# Side-chain changes in a nanobody modelled against replication factor A protein 3

The starting design was a 120-residue nanobody (VHH), set with its three CDRs and part of its framework against replication factor A protein 3 from the Marasmiaceae. The target sequence may represent one domain of that protein. All structures and binding effects described here were computed, and however plausible, they remain unmeasured predictions.

Target sequence: MDDKSPPVNSSMLPKFLGKKVRLTCKVINVNEQASRATVQASDGGDVVVQFYGDLEIKNTFIEVVGTVVDETTIKHEATINLGDELGM

Starting nanobody: QVQLQESGGGLVQPGGSLRLSCAASGSISSNNSMGWYRQTPGNQRELVATILNDGDAAYADSLKGRFTISRENAENTVYLQMNSLKPEDTAIYYCKYLGVSSSGKTSAYWGQGTQVTVSS

Modelled complex:
């Protein structure tokens, strides 16, 4: 039984449709009214993260755990705040 | 090689309901999602709801509970039930299909769009 979510970058998302993944990313824009964030993955691609409650984004760099629902969209399940400088 | 046929849009008063339908035909992969996006003039398309082939769904406004996506597997048809409609829901609604083949090849198709207008 493997509960770990594989780490991905943005180019890998379409192949993981329907799978739970982990995405390390930089928060670019937060739209609280739409419960969405645009984030930039390590390979430079933009990904939309769709939330269902409190966004719980406290840092510029986060790891998102969620299910891939289309080529560039993740249904959020968890956020791990990583800090405001990657590599700290 | 997927064709999408959308229906169900129209004019409705605030507080009303509409049900959108989208039927997919052609080379349907076993691993797919279908769903709805909407677009207003001058803006990018935004996710409304999507549903995976196993029934798992994601919603842009799921906390409010107004929209429900469902699918009928035998017909490869998805439905969006839209209740308690508001003027800000006015948009062109597009059906989208995304499939992933057994070899990992992905394909995406969009419908032509159906207008939903919420106005008194």

Residues are numbered sequentially along each chain, without an antibody numbering scheme.

CDR3 lay across a mixed nonpolar and acidic surface. Its L98 packed against target L17, D70 and E71, with V100 on L17 and T106 on P14, while K96 formed salt bridges to D70 and E71. In CDR1, S33 touched target L17 and hydrogen-bonded to the backbone of target V69.

In CDR2, T50 rested on target V69 and L52 on target L17 and G18. Binder D56, A57 and A58 met target K75, and the backbone of Y59 bonded to target Y52. From the framework, Y37 hydrogen-bonded to target D70, E46 paired with target R36, and S62 lay against target Y52.

Each mutant was made from the best design so far, the incumbent, and compared with it. All changes were in the binder.

## 1. L98H

With L98H in CDR3, the modelled interface deteriorated sharply. Leucine had packed against target L17, D70 and E71, whereas the mutant could not be placed reliably on the target. A polar imidazole may be a poor substitute for the hydrocarbon that covered L17. The starting design remained the incumbent.

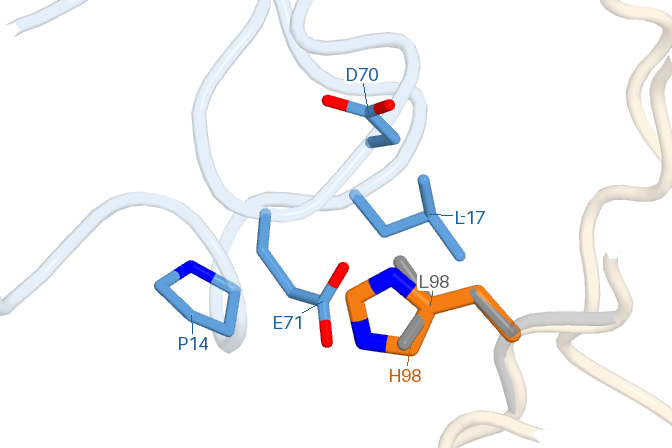
L98H overlaid on the earlier pose, with the old side chain in gray, the new one in orange and target P14, L17, D70 and E71 in blue. In every panel, a dashed line is a polar contact in that particular model; some don't hold up in repeat predictions, and the text doesn't count them.

## 2. V100F

V100F, also in CDR3, made the modelled interface much worse and was discarded. Valine had rested on target L17, but phenylalanine yielded no dependable pose. Since both are nonpolar, size or shape was the likelier problem: the ring may not fit where the small branched side chain did.

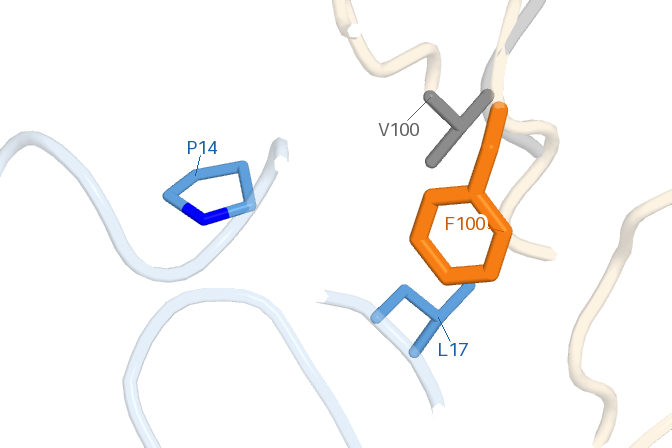
V100F overlaid on the earlier pose, beside target P14 and L17.

## 3. L98F

The modelled interface improved greatly with L98F. Like leucine, phenylalanine packed on target L17 and E71, but it exchanged the contact with D70 for one with P14. Nearby, binder L52 gained packing on target V69 and binder K96 on target D70, while binder S33 lost its packing on L17.

A broad nonpolar ring probably suited this site because it could span the proline and leucine together. This mutant became the incumbent.

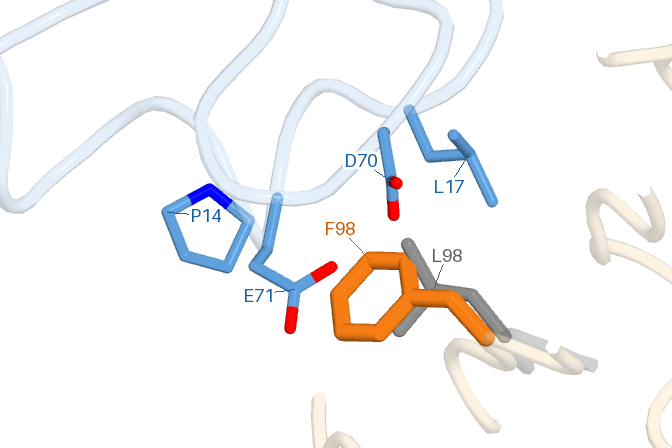
L98F among target P14, L17, D70 and E71.

## 4. S33P and D56T

Combining S33P in CDR1 with D56T in CDR2 caused a large deterioration in the modelled interface. Serine had hydrogen-bonded to the backbone of target V69, and aspartate had paired with target K75. The mutant adopted a different pose, with P33 against target I80 and T56 making no consistent contact.

Proline cannot donate a hydrogen bond and threonine carries no charge, so either loss could have unseated the binder. Neither change was kept.

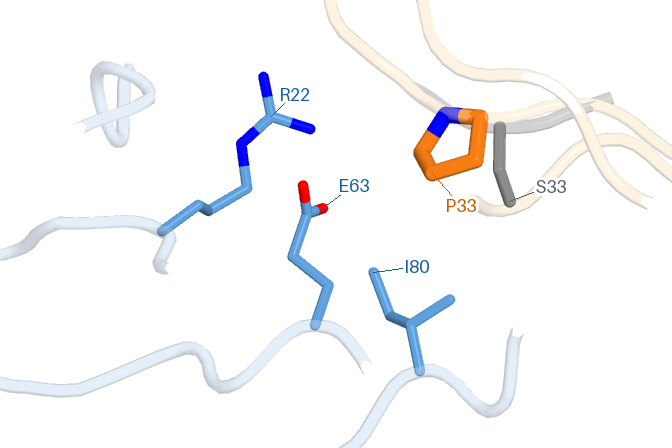
S33P near target R22, E63 and I80, with the old binder overlaid on the new pose.

## 5. S33W

S33W alone also left the modelled interface far poorer, and the incumbent stood. No reliable pose emerged. Serine's short hydroxyl side chain had reached the backbone of target V69, and an indole was probably too large for so close an approach.

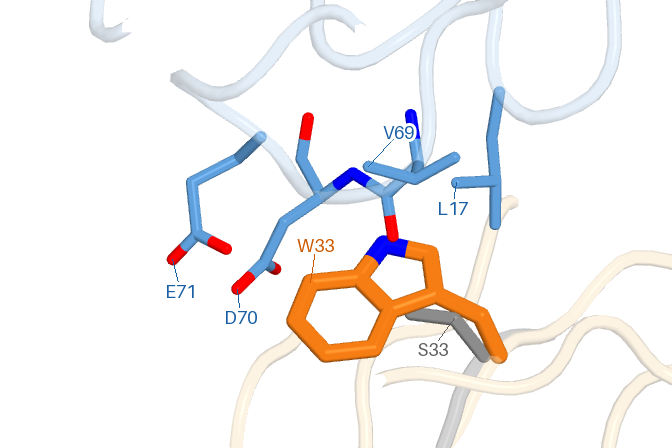
S33W overlaid on the earlier pose, near target L17, V69, D70 and E71.

## 6. A57Y and Y59R

Together, the CDR2 changes A57Y and Y59R improved the modelled interface. Position 57 kept its backbone hydrogen bond to target K75, an interaction that needs no particular side chain. In the incumbent, Y59 had only grazed target Q50, and R59 made similarly faint contact with Q50 and Y52. The salt bridge from binder E46 to target R36 disappeared, as did the packing of binder A58 on K75.

These contacts did not explain the gain, and this mutant could not apportion it between the changes. Both were carried forward alongside F98.

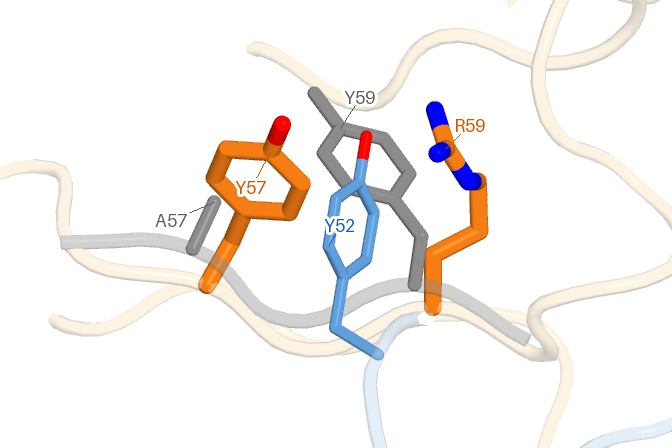
A57Y and Y59R, shown with target Y52.

## 7. S33D

The modelled interface deteriorated severely with S33D, which was rejected. The mutant had no trustworthy pose. Aspartate is fairly small, but it cannot donate a hydrogen bond as serine may have done to the backbone of target V69, and it would bring negative charge near target D70. Taken with tryptophan and proline, this suggested that the site favored a small, neutral hydrogen-bond donor.

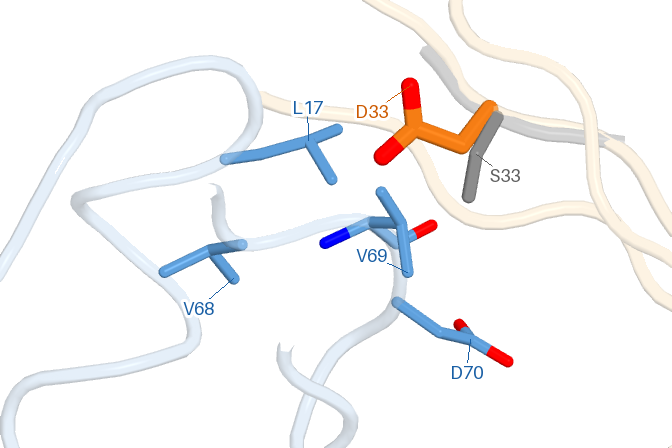
S33D overlaid on the earlier pose, near target L17, V68, V69 and D70.

## 8. T50I and K96F

T50I in CDR2, paired with K96F in CDR3, greatly worsened the modelled interface. Threonine had packed on target V69, and lysine had formed salt bridges with target D70 and E71. The mutant could not be positioned with confidence.

Replacing lysine with a nonpolar ring would deprive the acidic pair of its countercharge, which is a plausible cause. Isoleucine also added bulk and removed a hydroxyl, however, and the effects were not separated. Both changes were dropped.

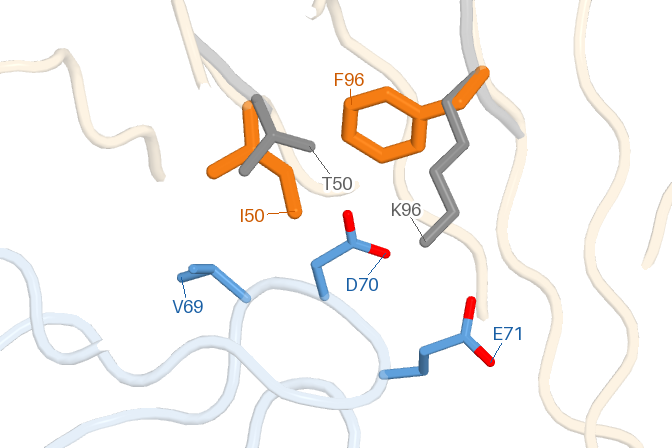
T50I and K96F overlaid on the earlier pose, near target V69, D70 and E71.

## 9. N31D and R59Y

A steep deterioration of the modelled interface followed N31D in CDR1 together with R59Y. Asparagine had hydrogen-bonded to the backbone of target L17, which aspartate only brushed, perhaps because it lacks the amide donor. The restored Y59 made slight contact with target Q50 alone.

Binder L52 also lost its packing on target G18, and framework D61 lost hydrogen bonds to the backbones of target A34 and G53. The disturbance was thus widespread and could not be assigned to one change. The incumbent was retained.

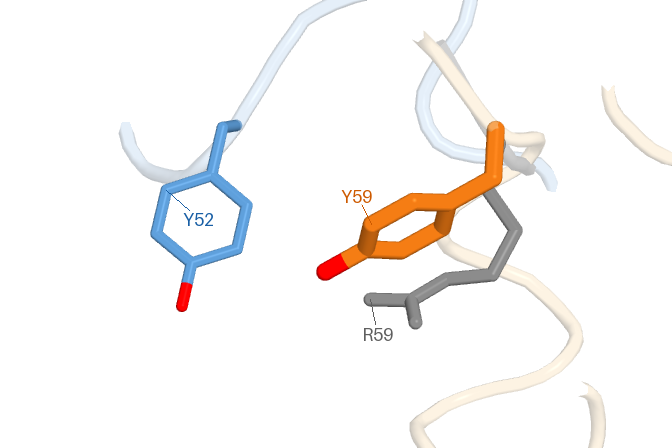
R59Y beside target Y52.

## 10. K96R and T106W

With K96R and T106W in CDR3, the modelled interface fell far below that of the incumbent. Lysine had packed on target D70 and paired with both D70 and E71, whereas arginine kept only the salt bridge to E71. Tryptophan lay on target P14 as threonine had, and binder F98 gained contact with D70.

Positive charge alone may be insufficient at position 96 if lysine's shape is needed to engage both acids. The bulk of tryptophan could equally have contributed, and neither change was adopted.

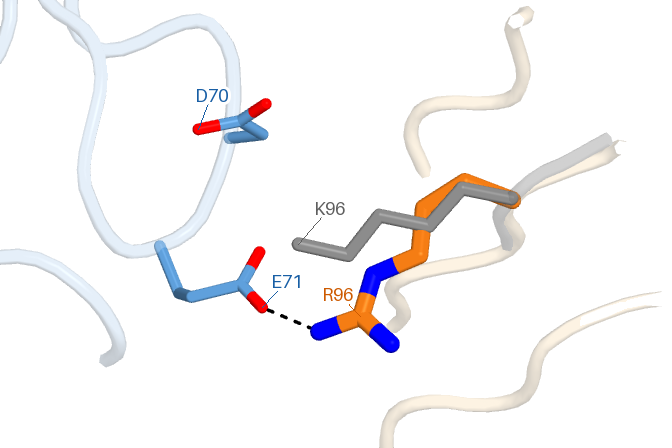
K96R beside target D70 and E71.

## 11. A108R

A108R in CDR3 improved the modelled interface. Alanine had scarcely reached target E71, but the long, positively charged arginine formed a salt bridge with it. Binder T50 also gained a hydrogen bond to the backbone of target V69.

The benefit probably came from adding a countercharge at the acidic patch while leaving K96 in place. R108 joined Y57, R59 and F98 in the new incumbent.

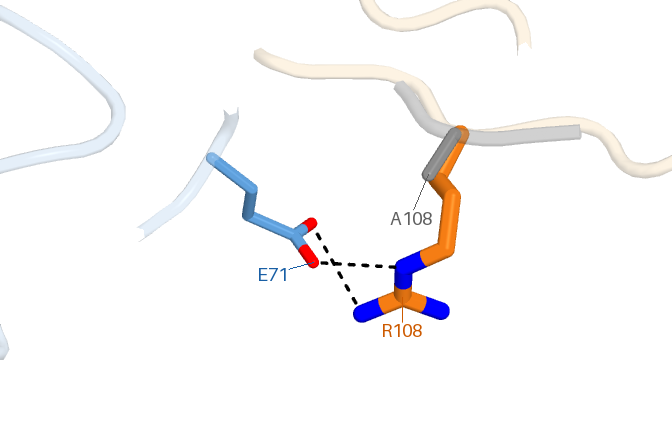
A108R beside target E71.

## 12. R59Y and V100I

The modelled interface deteriorated markedly when R59Y was combined with V100I. Where arginine had made only glancing contact, Y59 formed backbone hydrogen bonds with target Q50 and Y52 and packed on Y52. Isoleucine kept valine's contact with target L17 and extended to K15.

The added contacts offered no explanation for the decline. Position 100 may have little room for growth, as V100F had suggested, but isoleucine was not tested alone. The pair was discarded.

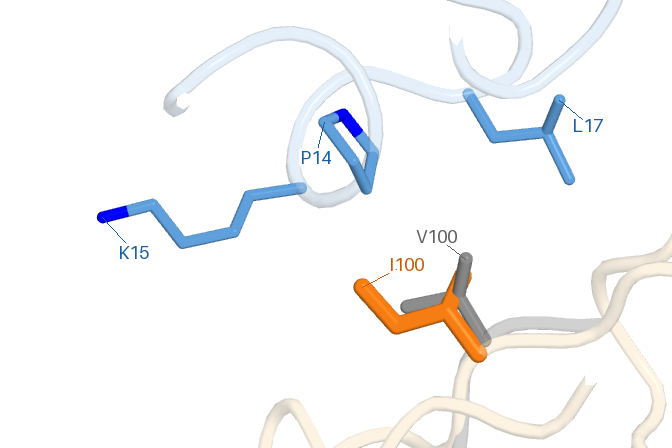
V100I near target P14, K15 and L17.

## 13. G104Y

G104Y in CDR3 gave a poorer modelled interface and was not kept. Glycine and tyrosine both only skimmed target K15, so the contacts did not account for the difference. The loop may have benefited from glycine's backbone freedom, which was surrendered for a ring that found nothing substantial to pack against.

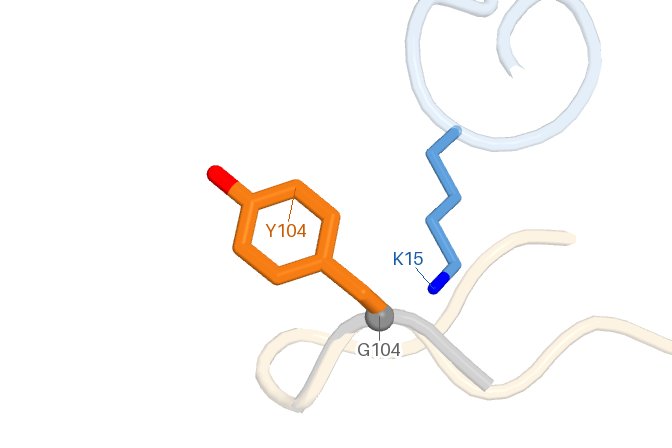
G104Y beside target K15.

## 14. R59H

Under R59H, the modelled interface deteriorated. Histidine replaced arginine's faint contacts with packing on target Y52 and a backbone hydrogen bond to it, and binder A58 gained packing on target V69. Closer contact therefore brought no advantage. Arginine's charge or flexibility may have mattered in a way the contacts did not show, and R59 stayed.

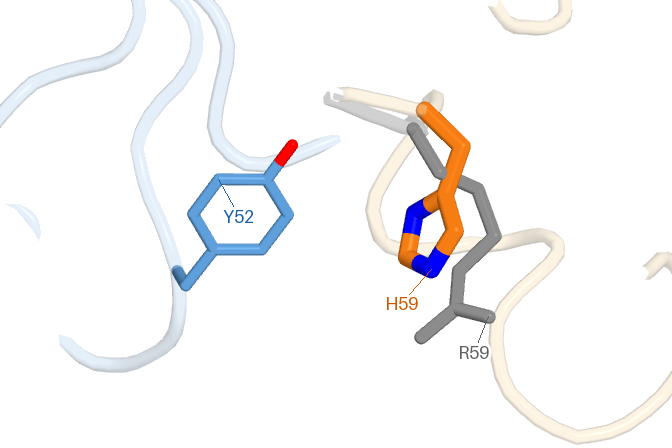
R59H beside target Y52.

## 15. F98H

F98H worsened the modelled interface substantially, leaving the incumbent in place. Histidine preserved the packing on target P14, L17 and E71, added D70, and hydrogen-bonded to the backbones of P14 and E71. Binder K96 gained packing on target E71 and binder T106 on target K15. However, binder T50 lost its bond to the target V69 backbone, and binder D61 its packing on target Y52.

Histidine had now fared far worse than both leucine and phenylalanine. The site appeared to favor nonpolar cover for P14 and L17, and the new hydrogen bonds may not have repaid the cost of burying a polar ring.

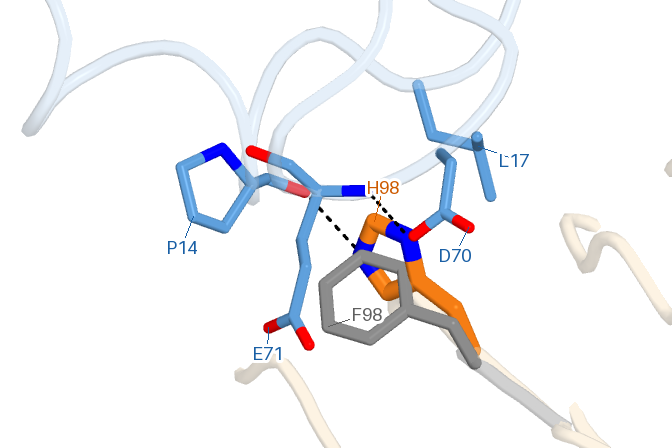
F98H among target P14, L17, D70 and E71.

## 16. R59Y

On its own, R59Y caused the modelled interface to deteriorate, and arginine was retained. Like histidine, tyrosine packed on target Y52 and bonded to it through the backbone, so the contacts again left the preference unexplained.

This reversal suggested that Y59R had contributed to the gain in mutant 6. The decline was also milder than in mutant 12, made from the same incumbent, implying that V100I had carried an additional cost there.

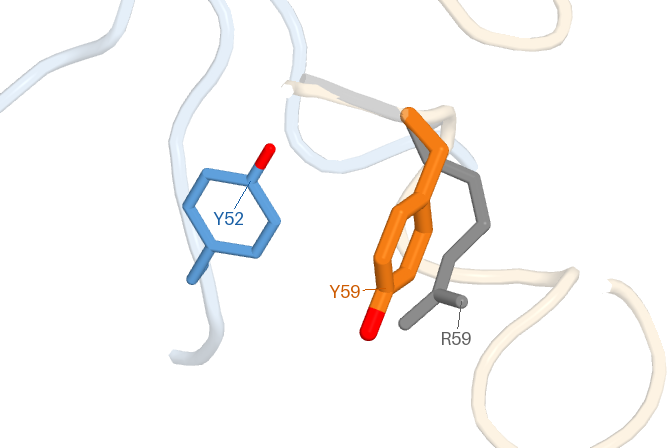
R59Y beside target Y52.

## 17. N31F

The modelled interface was worse with N31F, which was set aside. Phenylalanine traded asparagine's hydrogen bond to the target L17 backbone for packing on L17 and G18, and framework L47 gained packing on target R36. Meanwhile, binder S33 lost its hydrogen bond to target V69, binder Y57 its bond to target K75, and binder D61 its packing on target Y52. The ring may have shifted the binder enough to loosen these anchors.

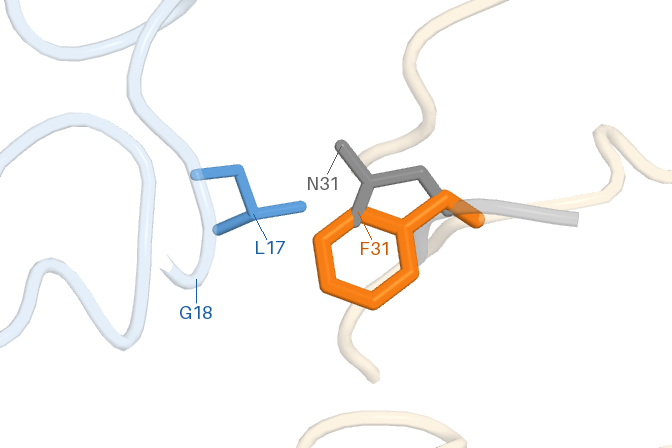
N31F beside target L17 and G18.

## 18. R108Y

R108Y produced a large deterioration in the modelled interface and was rejected. The salt bridge to target E71 gave way to marginal contact. Binder T50 also lost its hydrogen bond to the target V69 backbone, and binder K96 its packing on target D70. Neither alanine nor tyrosine had engaged E71 well, supporting the inference that position 108 needed positive charge as well as reach.

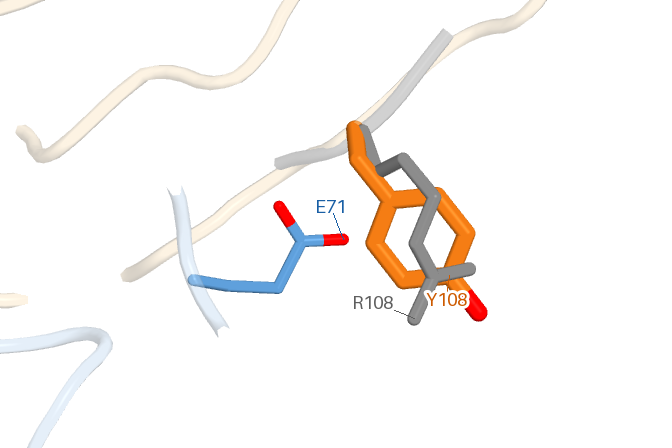
R108Y beside target E71.

## The best design and what the target favored

Mutant 11, carrying A57Y, Y59R, L98F and A108R, was the best design overall. Its modelled interface was far better than that of the starting design and was predicted with confidence.

Final nanobody: QVQLQESGGGLVQPGGSLRLSCAASGSISSNNSMGWYRQTPGNQRELVATILNDGDYARADSLKGRFTISRENAENTVYLQMNSLKPEDTAIYYCKYFGVSSSGKTSRYWGQGTQVTVSS

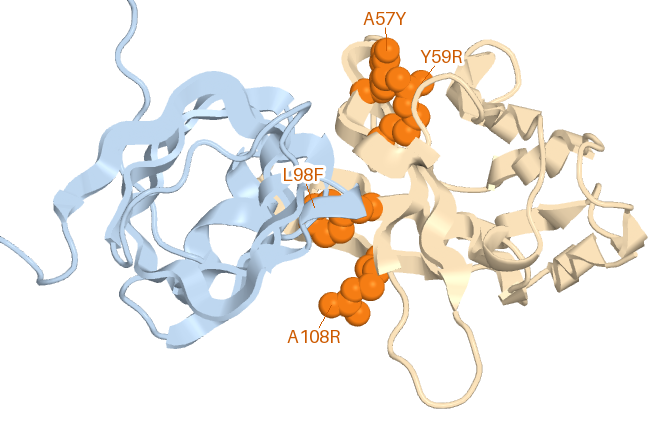
The whole final complex, with the target in pale blue, the binder in pale orange and the side chains that differ from the start as orange spheres.

The predictions favored a nonpolar contact flanked by positive charge. Target P14 and L17 were best served by phenylalanine at binder position 98, with compact V100 and L52 also on L17. The acidic target pair D70 and E71 was best met by lysine at 96, with arginine at 108 reinforcing E71.

Around this center, the predictions favored small, neutral polar side chains facing the target backbone: N31 at L17, and S33 and T50 at V69, although T50 was never changed alone. Binder D56 paired with target K75, and framework Y37, L47, D61 and S62 extended the interface, but their individual contributions were untested, as was that of Y57. Arginine was preferred at 59 despite its sparse contacts.

The changes to avoid, on these predictions, were histidine at 98, bulk or negative charge at 33, aromatic rings at 31, 59, 100, 104 and 108, and probably any replacement of K96. Added contacts alone were a poor guide, and the better designs kept the backbone hydrogen bonds while matching nonpolar surface and charge to the target.